# Designing a minibinder for VirB7

The target is the type IV secretion system putative lipoprotein VirB7 from Mucispirillum.

Target sequence: MKKIILLILILFTVSACQSRMDVTDELKKTDGKIYHLTAPYKNTEITITFSGNRFSGFAGVNNYFGNIEINDNKIVITDIGRTRMGGPANIMKIEEDYIKSLQASNKLSVSNKELRIGDLKFIEK

Starting binder sequence: DPVLIVRVEKHGFSAAFYKDRTLKVRHPSGYIEEFDNVAPSNVEVAVRMAVRGAGYTDFSIRIEEV

Backbone model:
Amino acid sequence: MKKIILLILILFTVSACQSRMDVTDELKKTDGKIYHLTAPYKNTEITITFSGNRFSGFAGVNNYFGNIEINDNKIVITDIGRTRMGGPANIMKIEEDYIKSLQASNKLSVSNKELRIGDLKFIEK
Amino acid sequence: DPVLIVRVEKHGFSAAFYKDRTLKVRHPSGYIEEFDNVAPSNVEVAVRMAVRGAGYTDFSIRIEEV
Repeated sequence: MKKIILLILILFTVSACQSRMDVTDELKKTDGKIYHLTAPYKNTEITITFSGNRFSGFAGVNNYFGNIEINDNKIVITDIGRTRMGGPANIMKIEEDYIKSLQASNKLSVSNKELRIGDLKFIEK
Repeated sequence: DPVLIVRVEKHGFSAAFYKDRTLKVRHPSGYIEEFDNVAPSNVEVAVRMAVRGAGYTDFSIRIEEV
């Protein structure tokens, strides 16, 4: 009885699946699709579209663009270029917070029509 | 002092890119559209965005180092 229990425990530990999401494959799922932000900022016009490792979109006041690099299965965004337009103060604050959150993100995944980048959630439309 | 000069063959646009990663696009009206934090690899994309935003689709771009 003790030997059978030990074998079962060893089998469970050996059978631990090491399935890992490949960020490169997740990024490819986004290609050419328009994603609209749904969280954490609601009722915005914020969008993101990817073409290869390049992205662009609308951040609320300004258009923006940049590149994603992938290192050790994490995304890295170093620079985000923007137009230099002004707008209402509350919209400009949301834009700034969004850009900071996007640039600080190191995770990307796609499930059905939902794109997640760090804490940001988008829906394909 | 720009580090790249961008020539747009049609419609009276030109642009200059600076060491601080500012890009300035001169429209034919004389309006200067400014872009912040532009990576050198995205200078062409930003200029195309400015020209297309003004309603032009038939043009070519050449980038020269200064």

All structures and binding outcomes here come from computational prediction, not measurement.

## 1. Binder positions 19 and 22

What happens with glutamate in place of loop residue Lys19 and arginine in place of Thr22, in the third strand?

Result: The candidate ranks worse. Neither it nor the starting design docks convincingly, so contacts offer no explanation. The start remains the running best.

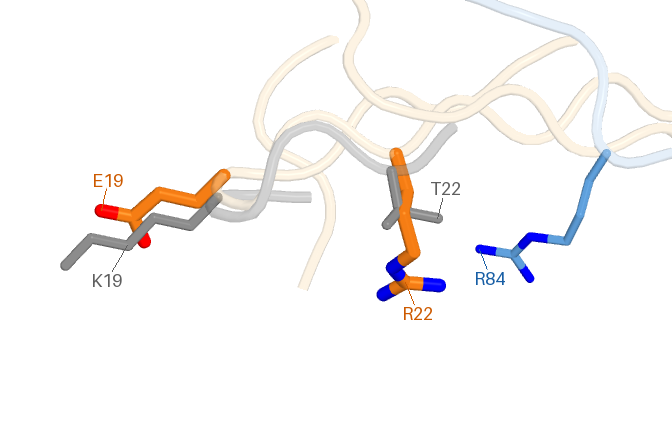
Arg22 and Glu19 with target Arg84, showing old side chains in gray, new ones in orange and target residues in blue. Here and below, any dashes link polar atoms that lie close in one sampled model; a bond that most other predictions lack is treated as absent in the text.

## 2. Binder position 36

How does glutamine in place of Asp36, in the fourth strand, fare?

Result: It underperforms the start in silico. A negative charge is lost, but with no reliable pose for either design, the cause is unclear.

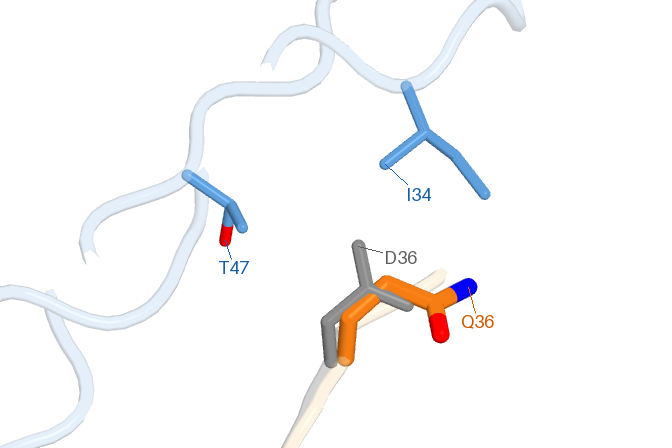
Glutamine in place of Asp36 with target Ile34 and Thr47, the old binder overlaid on the new pose.

## 3. Binder positions 21 and 34

What follows from asparagine in place of Arg21 and glycine in place of Glu34?

Result: Predicted affinity is lower. The third and fourth strands each lose a charge, and the binder's placement stays too uncertain to say why that matters.

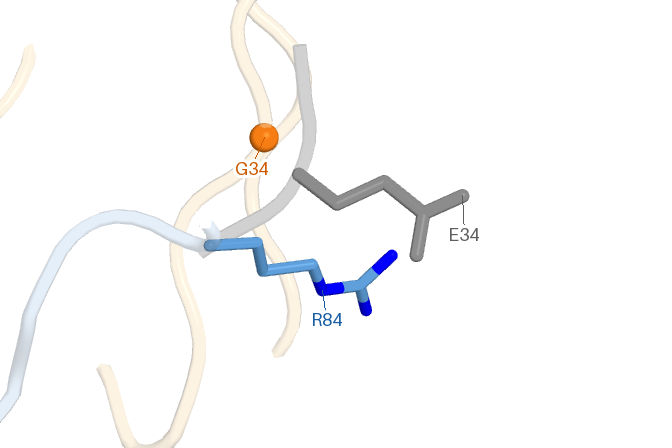
Glycine in place of Glu34, with target Arg84.

## 4. Binder positions 21 and 34

What about lysine in place of Arg21 and aspartate in place of Glu34?

Result: The modelled interaction gets stronger, and this becomes the running best. Both replacements preserve charge, and a credible pose appears. Lys21 forms a salt bridge with target Asp79. Asp34 lies against target Arg84, making a salt bridge and a backbone-to-backbone hydrogen bond. The shorter acid may position its charge better, though neither replacement is tested alone.

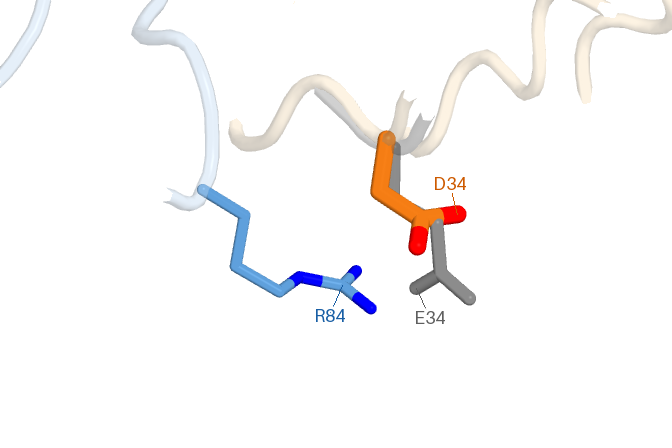
Aspartate in place of Glu34, with target Arg84.

## 5. Binder position 31

Does methionine in place of Tyr31, in the fourth strand, make a difference?

Result: Predicted affinity is essentially unchanged, and the running best stays. Neither side chain consistently touches the target, which probably explains the tolerance, although binder Val45 loses contact with target Phe65.

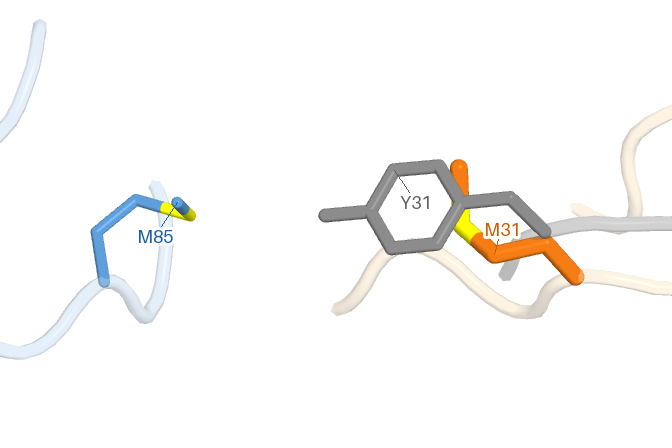
Methionine in place of Tyr31, with target Met85.

## 6. Binder position 22

What is the effect of glutamate in place of Thr22?

Result: The candidate is predicted to bind far more weakly, with no dependable pose. Thr22 only grazes target Arg84. An acid might seem a good partner for that arginine, and the contacts do not explain the drop.

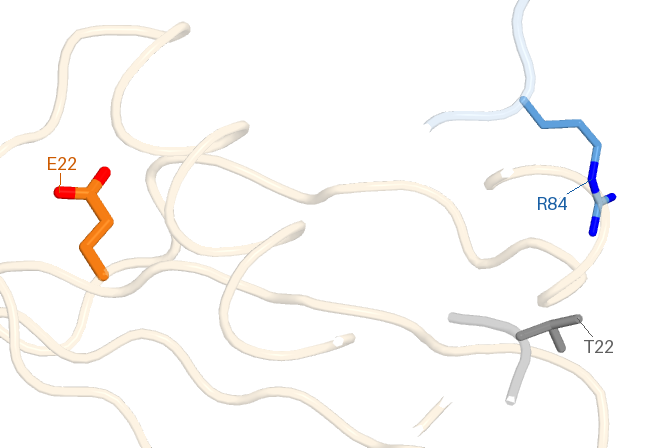
Glutamate in place of Thr22 with target Arg84, overlaid on the earlier pose.

## 7. Binder positions 24 and 46

How does the binder respond to arginine in place of Lys24 and serine in place of Ala46?

Result: It ranks far worse and no longer docks reliably. Lys24, in the third strand, sits near the like charge of target Arg84, and arginine keeps that possible repulsion. Ala46, in the helix, rests on target Phe65, where a polar hydroxyl may fit poorly. Either replacement could be responsible.

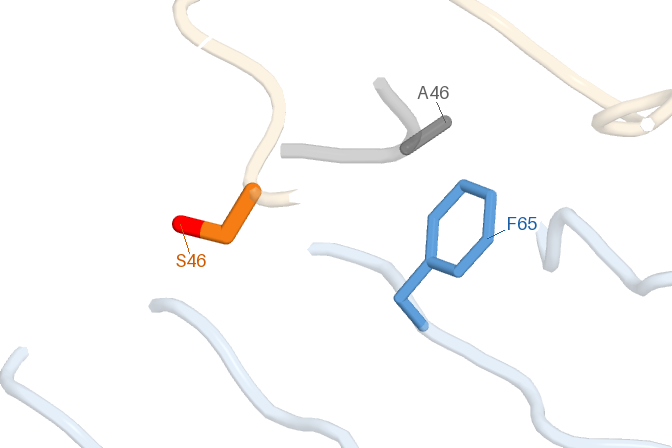
Serine in place of Ala46 with target Phe65, overlaid on the earlier pose.

## 8. Binder position 45

What does tryptophan in place of Val45, in the helix, do?

Result: Predicted affinity is higher, making this the running best. Valine touches only target Phe65, while tryptophan also reaches target Arg54 and Ser56. The broad ring plausibly covers more of the target's sheet, although binder Met49 loses contact with target Asn63.

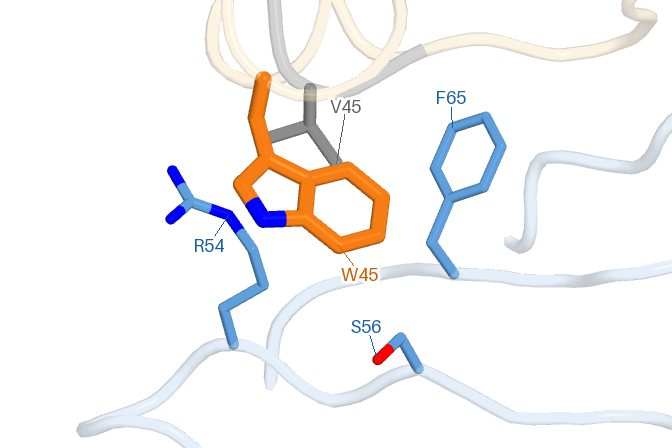
Tryptophan in place of Val45, with target Arg54, Ser56 and Phe65.

## 9. Binder positions 34 and 38

What comes of glycine in place of Asp34 and serine in place of Val38?

Result: The modelled interaction gets much weaker, and the pose becomes uncertain. Glycine cannot make Asp34's salt bridge to target Arg84, and serine puts a polar group where loop residue Val38 meets target Phe65. Both losses could contribute.

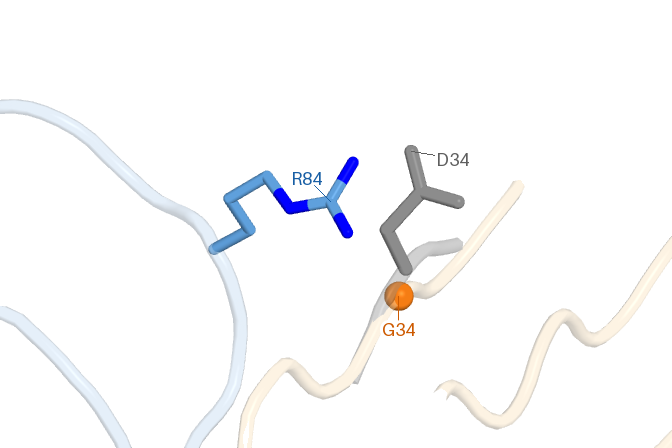
Glycine in place of Asp34 with target Arg84, overlaid on the earlier pose.

## 10. Binder position 38

How does alanine in place of Val38 perform on its own?

Result: It underperforms heavily in silico, leaving no trustworthy pose. Alanine is still nonpolar but lacks valine's branches. Together with the serine candidate, this suggests that position 38 needs hydrophobic bulk to reach target Phe65.

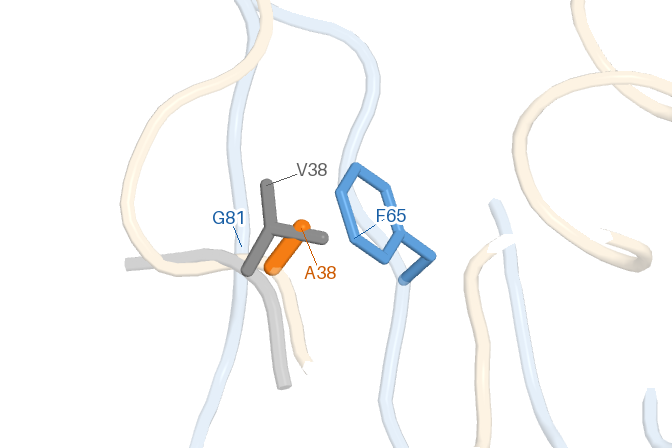
Alanine in place of Val38, with target Phe65 and Gly81.

## 11. Binder positions 16 and 41

What happens with proline in place of Ala16 and aspartate in place of Ser41?

Result: Predicted affinity is far lower, and docking becomes unreliable. Ala16 has no lasting target contact, but proline could distort the binder's second strand. Ser41, in the helix, only brushes target Arg54 and Asn67, so the contacts say little about either replacement.

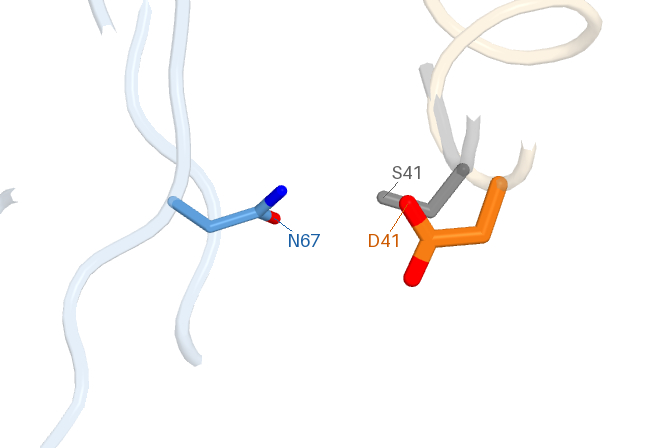
Aspartate in place of Ser41, with target Asn67.

## 12. Binder positions 21 and 35

How do tyrosine in place of Lys21 and leucine in place of Phe35 affect the complex?

Result: The candidate ranks far worse, without a settled pose. Tyrosine cannot form lysine's salt bridge to target Asp79. Phe35, in the fourth strand, lies against target Phe65, Arg82 and Thr83, which leucine may cover less well. The two effects cannot be separated.

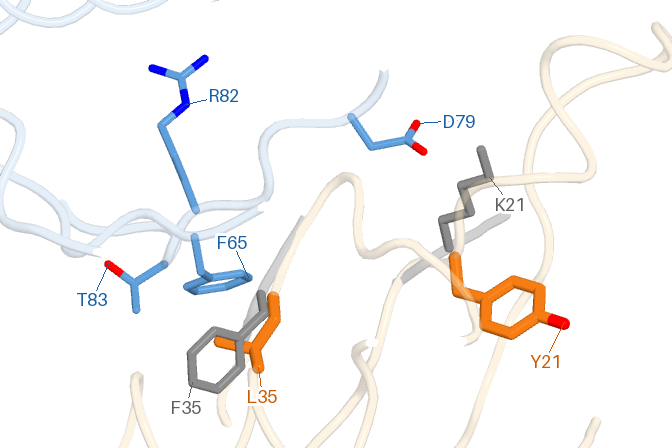
Leucine in place of Phe35 and tyrosine in place of Lys21, with target Phe65, Asp79, Arg82 and Thr83.

## 13. Binder positions 21 and 45

What follows from arginine in place of Lys21 and phenylalanine in place of Trp45?

Result: This candidate is predicted to bind far more tightly and becomes the running best. Arg21, the original residue, keeps the salt bridge to target Asp79. Phe45 covers target Arg54, Ser56 and Phe65 as tryptophan does, and binder Met49 regains target Asn63. The smaller ring may let the helix settle better, or arginine may pair better with the acid, but neither can take sole credit.

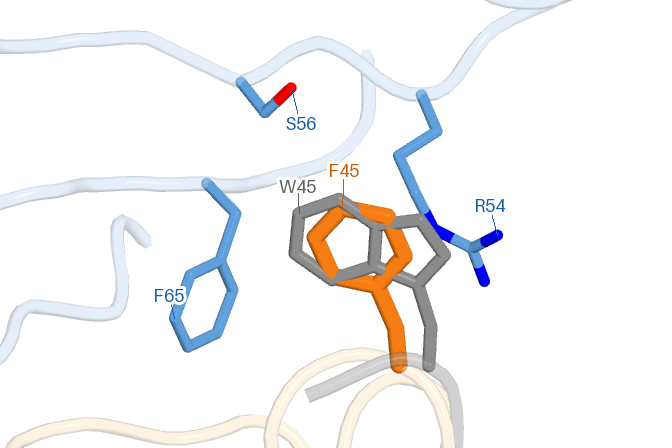
Phenylalanine in place of Trp45, with target Arg54, Ser56 and Phe65.

## 14. Binder position 63

What about leucine in place of Ile63, in the fifth strand?

Result: The ranking hardly moves, so the running best is kept. The two side chains are similarly sized and hydrophobic, and neither engages the target steadily.

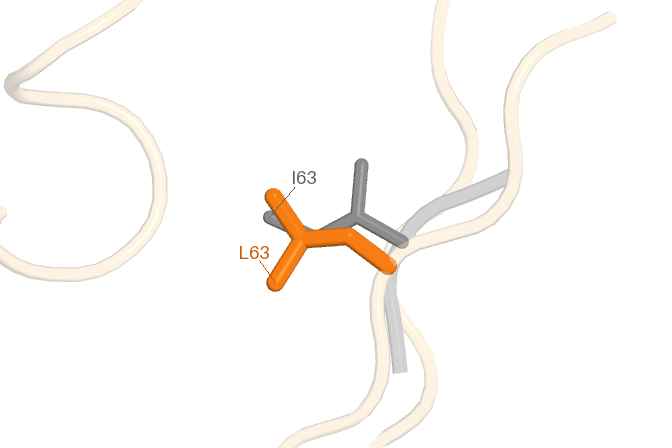
Leucine in place of Ile63, with no target residue close enough to draw.

## 15. Binder positions 35 and 42

What is the effect of methionine in place of Phe35 and serine in place of Asn42?

Result: The modelled interaction is about as strong as before, and the replacements are not kept. Methionine preserves the packing against target Phe65 and Thr83. In the helix, Ser42 still touches target Phe65 but lacks asparagine's hydrogen bonds to target Arg54 and Asn67. Binder Asp36 also stops packing against target Arg84. These contacts seem dispensable, unless methionine offsets their loss.

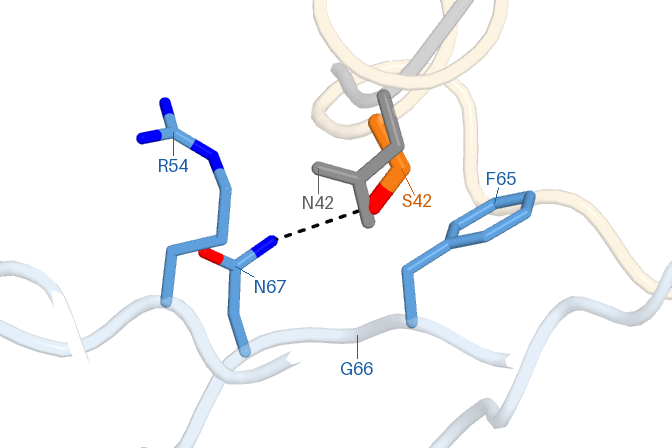
Serine in place of Asn42, with target Arg54, Phe65, Gly66 and Asn67.

## 16. Binder positions 34 and 35

How does the binder fare with proline in place of Asp34 and lysine in place of Phe35?

Result: Predicted affinity is much lower, and no convincing pose remains. Proline has neither a charge nor a backbone NH, so it probably disrupts the pairing with target Arg84. Lysine brings a charge to the packing against target Phe65 and Thr83. Either might be enough.

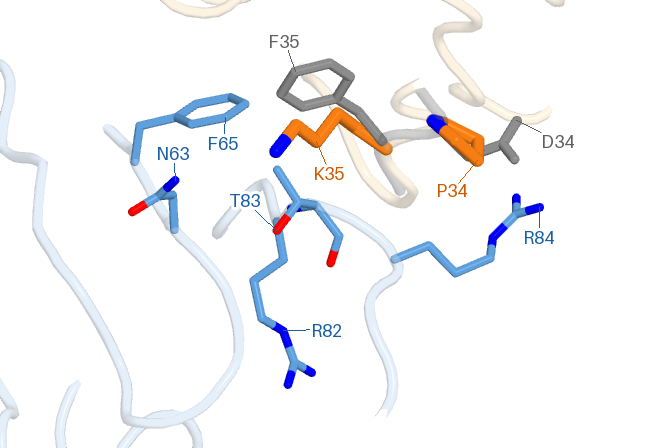
Lysine in place of Phe35 and proline in place of Asp34 with target Asn63, Phe65, Arg82, Thr83 and Arg84, overlaid on the earlier pose.

## 17. Binder positions 36 and 39

What happens with glycine in place of Asp36 and leucine in place of Ala39?

Result: The candidate ranks far worse, though it still docks. Gly36 keeps the backbone hydrogen bond to target Arg82 but loses aspartate's salt bridge and packing with target Arg84. In the loop, Leu39 presses against target Asp79, which alanine only skims.

Elsewhere, binder Thr22 gains a hydrogen bond to target Arg84, while binder Lys24 moves away from that arginine and binder Asp34 stops packing against it. Binder Glu33 now meets target Thr83. The lost salt bridge, or a greasy side chain beside an acid, may outweigh the gains.

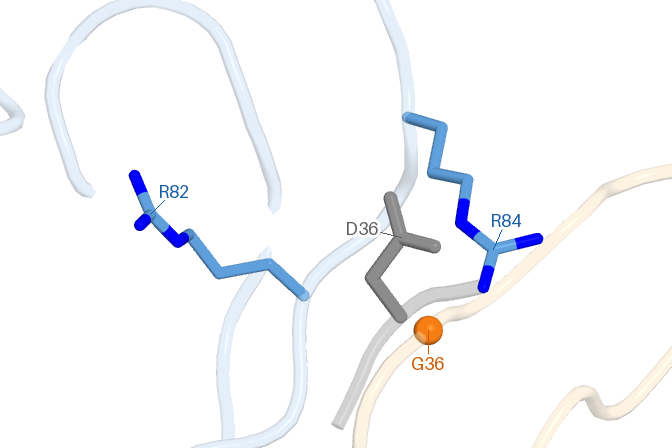
Glycine in place of Asp36, with target Arg82 and Arg84.

## What this target wants from a binder

The best design is candidate 13, which ranks far better than the start and has a confidently predicted interface. It differs from the start only by Asp34 and Phe45.

Final binder sequence: DPVLIVRVEKHGFSAAFYKDRTLKVRHPSGYIEDFDNVAPSNVEFAVRMAVRGAGYTDFSIRIEEV

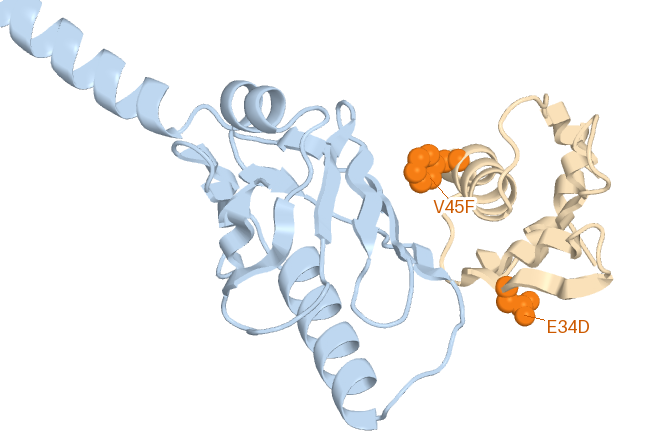
The whole final complex, with the target pale blue, the binder pale orange and side chains that differ from the start as orange spheres.

The predictions favor a hydrophobic cluster around target Phe65, built from binder Phe35, Val38, Phe45, Ala46 and Met49. Position 45 suits an aromatic ring that also reaches target Arg54 and Ser56, and position 38 suits valine's bulk. Methionine appears tolerable at 35, and serine at 42, at least together.

They also favor backbone hydrogen bonds from binder Asp34, Asp36 and Asn37 to target Arg84, Arg82 and Gly81, respectively. Charges complement this pairing: aspartates at 34 and 36 for target Arg84, and a positive residue at 21 for target Asp79.

The clearest things to avoid in these models are shrinking Val38 and putting glutamate at 22. Paired replacements also caution, less certainly, against polar or charged groups at binder positions 35 and 46, proline in the strands, and removing the charges at 21, 34 or 36.